The target was the OCT domain of the probable GTP-binding protein OBGC1, a chloroplast protein from rice (Oryza sativa subsp. japonica). The starting binder was a 70-residue minibinder.

Target sequence: ERRAPMNEFEIFHDKGTNTWNVVGAGIERFVQMTNWQYSESLKRFQHALEACGVNKTLIKRGVKEGDTVVVGEMEMVWTD

Starting binder sequence: GLKPVEESPAERVVRLGRLVVSTGRLYEFFRRERAASGGRDPKINRIYERVKRIYRKIRRAYLEALRASQ

Predicted starting complex, target first:
Amino acid sequence: ERRAPMNEFEIFHDKGTNTWNVVGAGIERFVQMTNWQYSESLKRFQHALEACGVNKTLIKRGVKEGDTVVVGEMEMVWTD
Amino acid sequence: GLKPVEESPAERVVRLGRLVVSTGRLYEFFRRERAASGGRDPKINRIYERVKRIYRKIRRAYLEALRASQ
């Protein structure tokens, strides 16, 4: 799929470890194609996740400050 | 919002260990779902393959972090 949409993702919550797993082909491709050595790349990734609805979905599902969020193997933390 | 993780090497080992557990549970869940559907559900198959890949990458990162902390 050349234009794998980033907004087609699934979110799985593991309450035992307080971890959210965001899984999607478009998101995974974005992570794989990104050179994480550049700080601008992280900011673009954060913006893209918000724009495609990941942040809104996490909030709706009850994410809390300090929860770990794995996005296509990128390890992030949620802050309010 | 989603923020990068800022941590010491020791904190990274602890956190990655938790992620191995979390992604391992997710991998195990979808392995069972795939088996229950007899491998006939393409959506379950796709999620299973993605979660398996994520789990393996997290586990590798954890083992590398353990080695670096020795």

The site ran across the target's strands, from F12, N21 and V23 to V70 and the stretch from E75 to T79, and took in neighbouring loops and helices. Its hydrophobic patches were bordered by the acidic E10, D14, E28, E73 and E75. The binder paired a short N-terminal strand with target V77 and T79 and laid two helices over the rest. All structures and binding effects here were model predictions, not experimental findings.

Round 1. With R50L, the binder was predicted to bind more strongly than the starting design. In the second helix, R50 had rested against target V23, G24 and A25 without forming a salt bridge. Leucine lay against G24, A25 and E28, while binder K57 gained a salt bridge to target E28 and binder S22 lost its hydrogen bond to target N21. A compact hydrophobic side chain probably suited this mostly nonpolar spot better than a long charged one. R50L became the current lead.

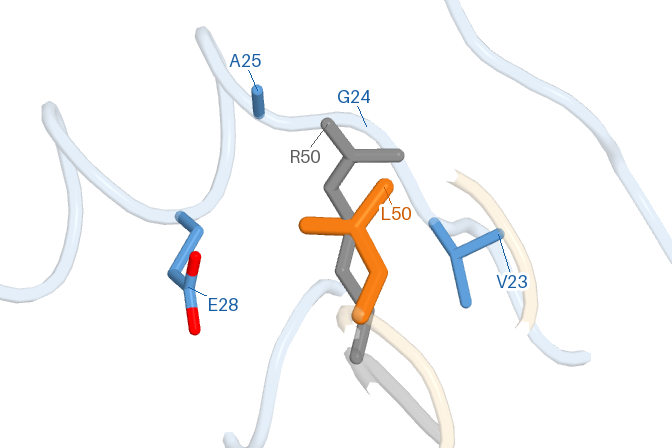
R50L beside target V23, G24, A25 and E28, with the old side chain in gray, the new one in orange and target residues in blue. Each close-up shows one of several predicted models, with close polar atoms joined by dashes; the text counts only contacts that most of the models share.

Round 2. L26M+I54M came next, and it sharply impaired predicted binding. In the first helix, M26 kept leucine's contacts with target F12 and N21 and added V23. In the second, M54 still touched target G72 but gave up isoleucine's contact with V23. Flexible methionines may have fitted less snugly than the branched residues, though the two effects could not be separated. Both were dropped.

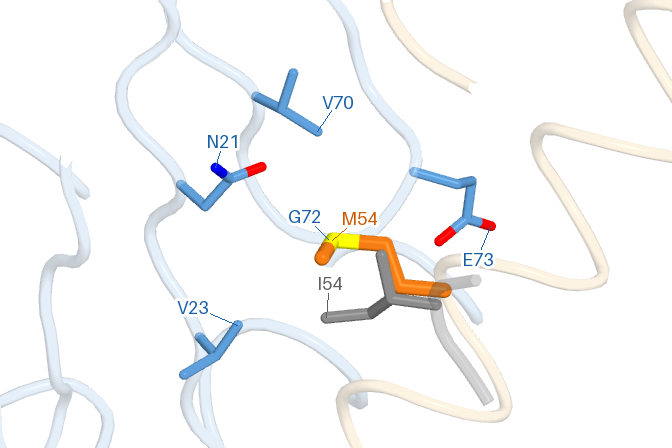
I54M with target N21, V23, V70, G72 and E73.

Round 3. The L2F+E7K+L19F variant was expected to bind more weakly than the current lead. On the binder's strand, F2 occupied the same pocket as leucine, lined by target L49, L58, V69, M76 and W78. In the following loop, K7 turned a like-charge approach to target E75 into a salt bridge, and in the first helix F19 added target T19 and T68 to its contacts with V70 and E75. These apparent gains did not explain the decline, although the larger rings may have crowded the interface. None was kept.

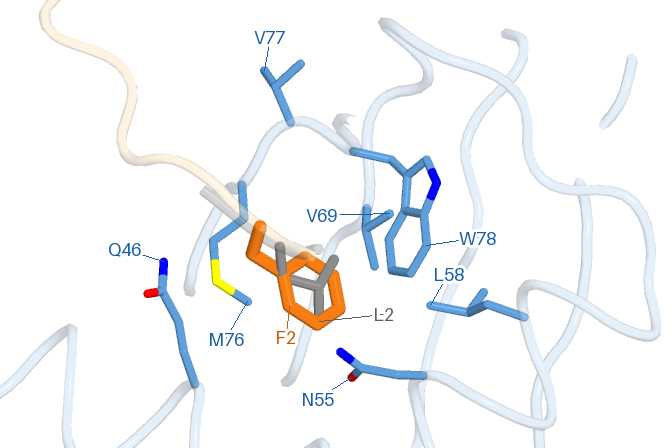
L2F among target Q46, N55, L58, V69, M76, V77 and W78.

Round 4. A pass on V5P+L19V suggested a large gain in predicted binding. In the loop, P5 touched target E75 but lost valine's contact with M76. V19 stayed on target V70 and drew away from E75, and binder S22 recovered its hydrogen bond to target N21. Proline could have stiffened the loop, or the smaller valine could have let the first helix settle closer; this round could not tell which. The pair was carried into the current lead.

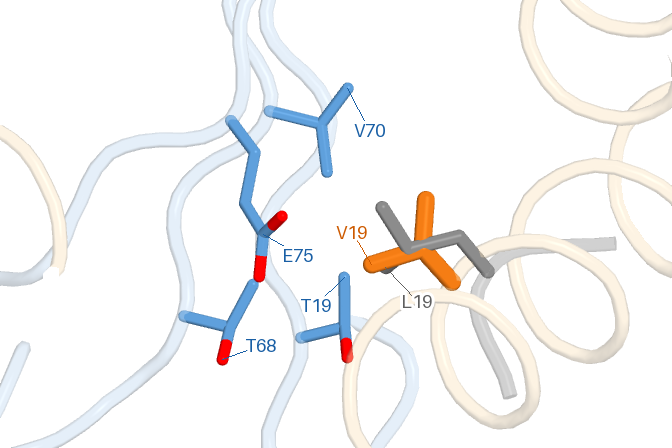
L19V near target T19, T68, V70 and E75.

Round 5. With T23S+L50Y, the binder was modelled as binding much less strongly. Binder position 23 only grazed target N21 with either side chain. Y50 hydrogen-bonded to the backbone of target V22 and G72 and touched V23 and E28, but left G24 and A25. Binder I47 also came off target F12, and binder I54 off V23. The bulky ring may have displaced the second helix, though T23S could have contributed. Neither was retained.

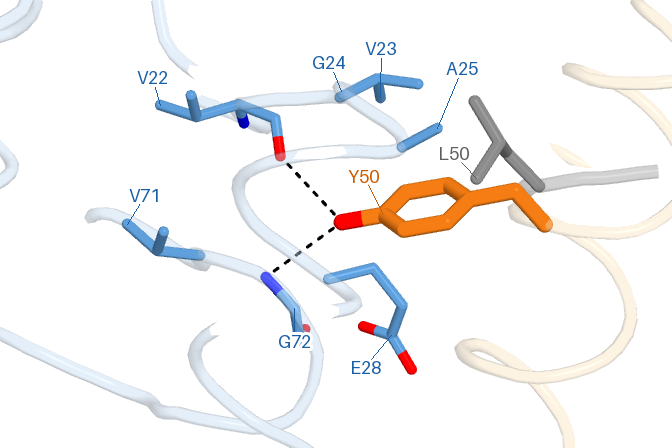
L50Y with target V22, V23, G24, A25, E28, V71 and G72.

Round 6. P4M was examined alone and did not move predicted binding. Proline in the binder's loop had touched target L42, and methionine extended that to M74 and M76. The extra hydrophobic contact may have been offset by a looser backbone. The current lead kept proline.

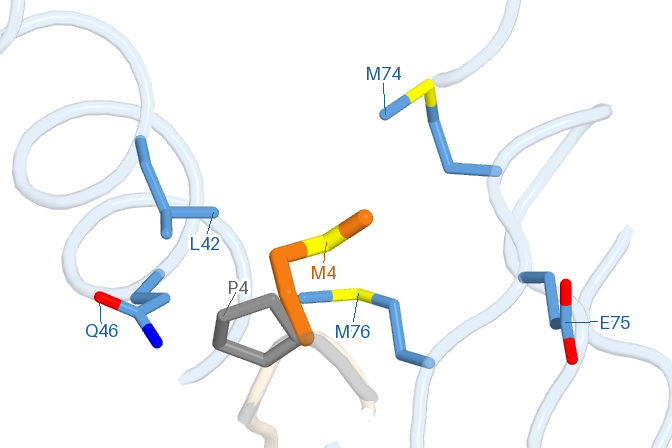
P4M beside target L42, Q46, M74, E75 and M76.

Round 7. The P4Y+L26F variant was predicted to bind far more weakly than the current lead. Y4 reached the same target residues as M4 had, and F26 added target D14 to F12 and N21. Meanwhile binder R15 lost a hydrogen bond to target T68, binder V21 left T17, and binder I54 left V23. Since position 4 had tolerated methionine, suspicion fell on a ring at 26 propping the helices away, but tyrosine was not tested alone. The pair was discarded.

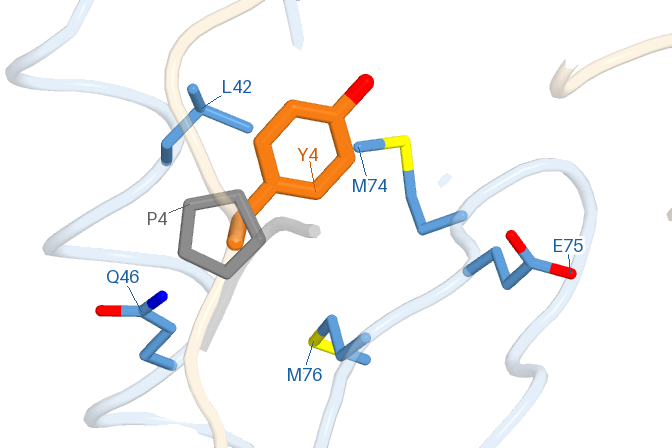
P4Y beside target L42, Q46, M74, E75 and M76.

Round 8. A check of K3Q came out neutral for predicted binding. Glutamine kept lysine's backbone hydrogen bond with target V77 and its contact with T79. Strand pairing depends on main-chain atoms, which probably explained why the charge was dispensable. A new salt bridge between binder R12 and target E75 brought no net benefit, and K3 stayed.

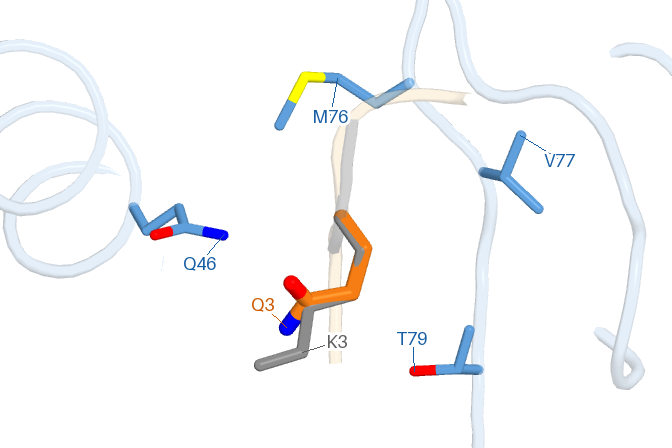
K3Q with target Q46, M76, V77 and T79.

Round 9. With I54T+K57F+I58F, all in the second helix, the binder was expected to bind more strongly. T54 traded isoleucine's contacts with target V23 and G72 for a hydrogen bond to the G72 backbone. F57 lay against target E73, giving up lysine's salt bridge. F58 spread over target V70, E73 and E75, where isoleucine had reached only E73. Broader coverage of V70 and the nonpolar stems of the glutamates plausibly outweighed the lost ion pair, though no single mutation could be credited. All three entered the current lead.

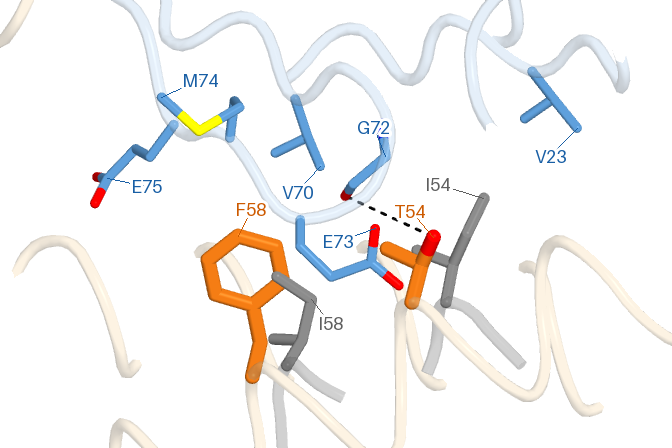
I58F and I54T against target V23, V70, G72, E73, M74 and E75.

Round 10. L50R restored the starting residue, and it impaired predicted binding. Arginine now formed a salt bridge with target E28 and still touched V23 and A25, but it lost G24, and binder R53 came off target E73. This agreed with round 1: a close nonpolar fit seemed worth more here than a charge, even a paired one. Leucine stayed.

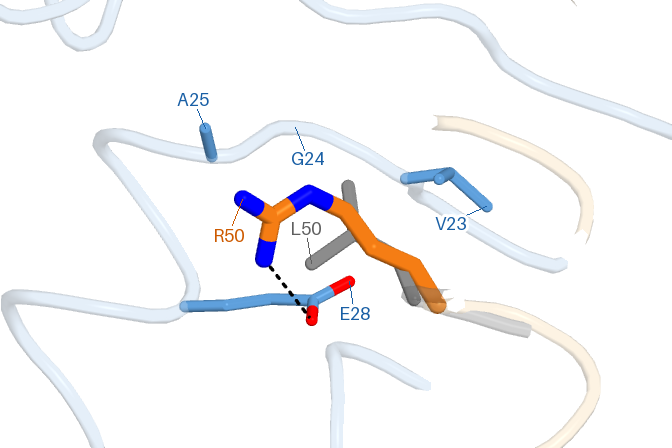
L50R beside target V23, G24, A25 and E28.

Round 11. The R15Q+L16R variant showed much weaker computed binding than the current lead. In the first helix, R15 had made a salt bridge with target E75 and a hydrogen bond to T68; glutamine lost both and merely rested on M74 and E75. L16 had scarcely reached the target, whereas R16 bonded to both the side chain and backbone of target E73. Binder R18 moved from target T17 to E75, and binder V21 also left T17. The helix appeared to have shifted, perhaps freed by losing R15 or pulled by R16. Both mutations were dropped.

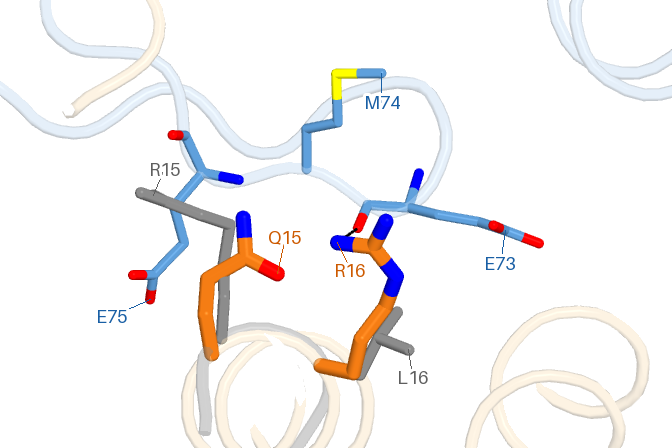
R15Q and L16R near target E73, M74 and E75, with the old binder laid onto the new pose.

Round 12. A pass on L26K+R46F indicated a large loss in predicted binding. K26 still lay against target F12 and N21, but brought a charge to that patch with no salt bridge to offset it. In the second helix, R46 had brushed target A25, while F46 made no lasting contact. Binder K43 also lost its salt bridge to target E10. Every replacement of L26 had now accompanied a steep decline, suggesting that leucine fitted closely, although each came with a second mutation. The current lead was unchanged.

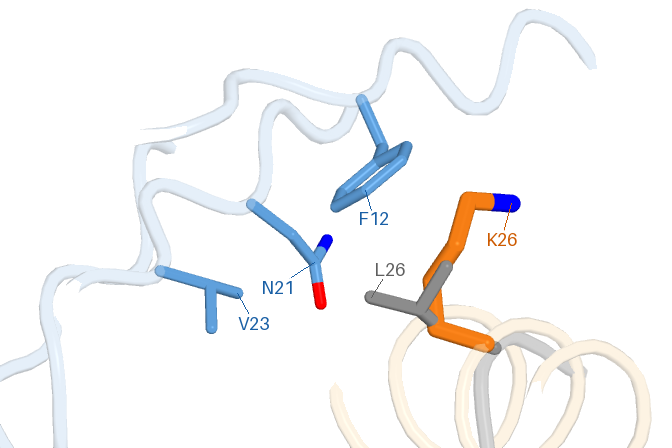
L26K against target F12, N21 and V23.

Round 13. With K3E, the binder was predicted to bind about as strongly as before. Glutamate preserved the pairing with target V77 and the contact with T79, and added a hydrogen bond to target Q46. Tolerance of a charge reversal supported the idea that the backbone did the work here. The mutation was not adopted.

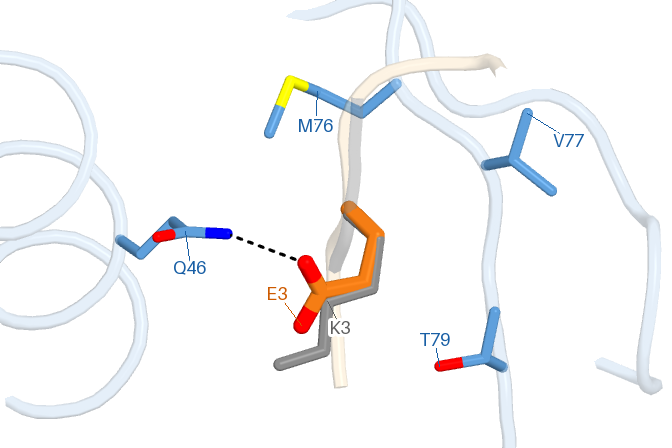
K3E with target Q46, M76, V77 and T79.

Round 14. P4T+R53K was tried next, and it left predicted binding about level. T4 touched target L42 as proline had. In the second helix, K53 kept arginine's salt bridge to target E28 but no longer reached E73. Either basic residue apparently served beside E28. Neither mutation was carried forward.

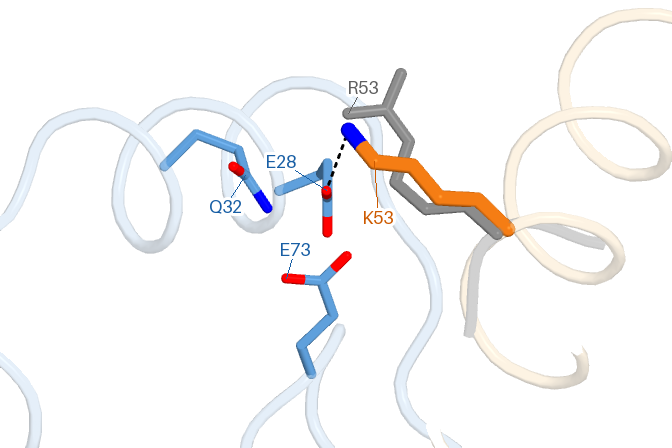
R53K near target E28, Q32 and E73.

Round 15. The F57Y variant was expected to bind on par with the current lead. Both rings lay against target E73, and the added hydroxyl found no hydrogen-bond partner on the target, probably leaving little to distinguish them. F57 remained.

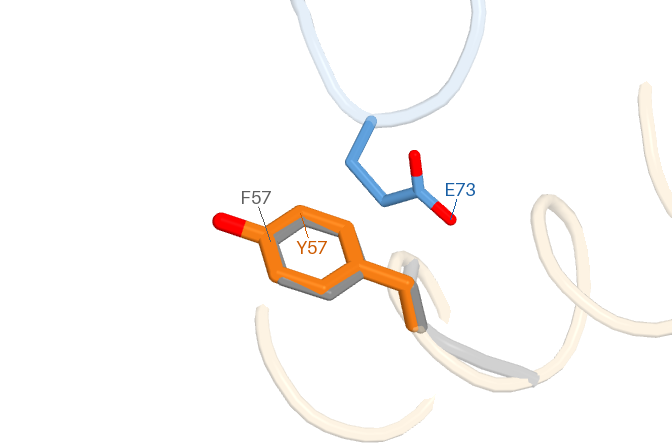
F57Y against target E73.

Round 16. A check of P5V, a return to the starting residue, was neutral for predicted binding. Proline had only skimmed target E75, M76 and V77, while valine sat more firmly on E75 and M76. That proline could be removed at no clear cost pointed to L19V as the likelier source of the round 4 gain, although the background had since changed. P5 stayed.

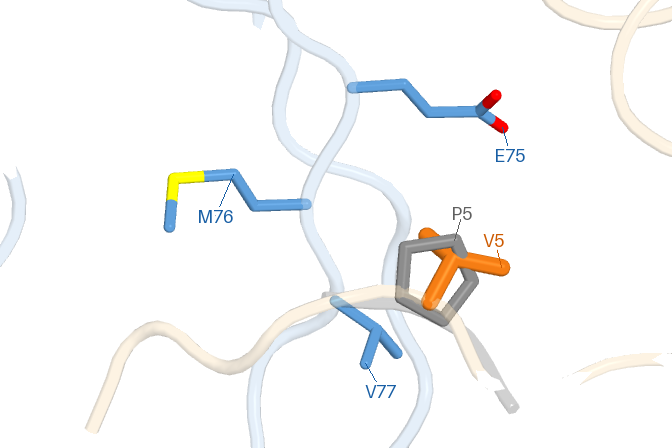
P5V beside target E75, M76 and V77.

Round 17. With G1S+K3R+T54I, the binder was modelled as binding about equally strongly. S1 and R3 preserved the strand's backbone bonds to target T79 and V77. I54 touched target G72 but lacked threonine's hydrogen bond. Unless the strand mutations had masked a loss, that bond was not essential, and the round 9 gain more likely came from one or both phenylalanines. None of the three was kept.

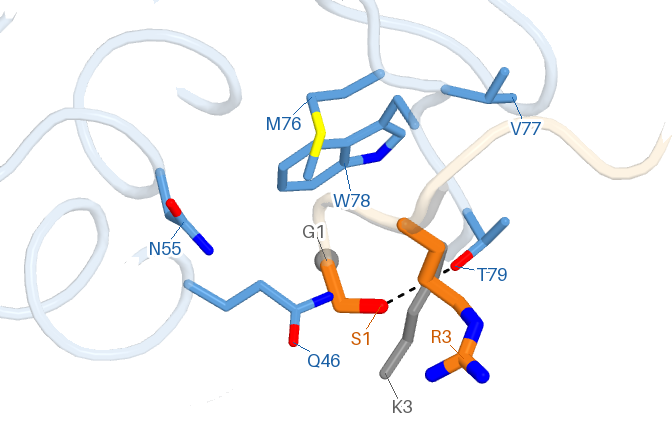
G1S and K3R with target Q46, N55, M76, V77, W78 and T79.

The best design overall was the lead from round 9, carrying V5P+L19V+R50L+I54T+K57F+I58F. It was predicted to bind far better than the starting design, with a confidently modelled interface.

Final binder sequence: GLKPPEESPAERVVRLGRVVVSTGRLYEFFRRERAASGGRDPKINRIYELVKRTYRFFRRAYLEALRASQ

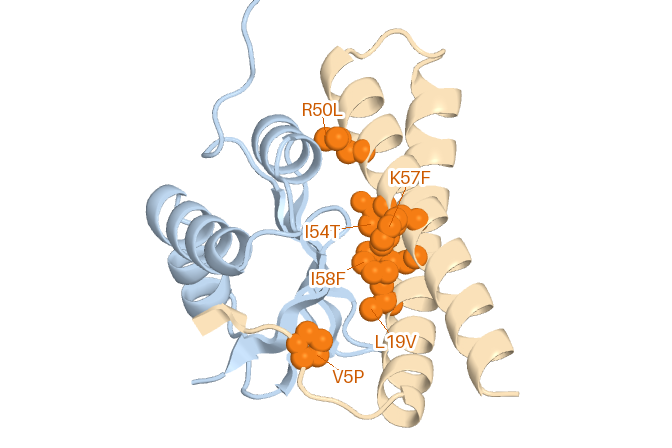
The whole final complex, with the target in pale blue, the binder in pale orange and the side chains that differ from the start as orange spheres.

The predictions favored a binder whose first three residues paired with target V77 and T79, with L2 in the pocket by target M76 and W78. Side chains at binder positions 3 to 5 had considerable latitude. On the helices, the favored design placed a small valine at 19 against target V70, leucine at 26 on F12 and N21, and leucine at 50 over V23 to A25. It had threonine or isoleucine at 54 by G72, and aromatic rings at 57 and 58 covering E73, V70 and E75. Basic binder residues met the acidic border: R15 with target E75, R25 with D14, K43 with E10, and arginine or lysine at 53 with E28. The predictions argued most directly against arginine at 50 and, from combined mutations only, against rings at 2, 19 or 50, any of the replacements tried for L26, and moving the arginine from 15 to 16. Throughout, they favored a close fit of both helices over extra contacts or salt bridges for their own sake.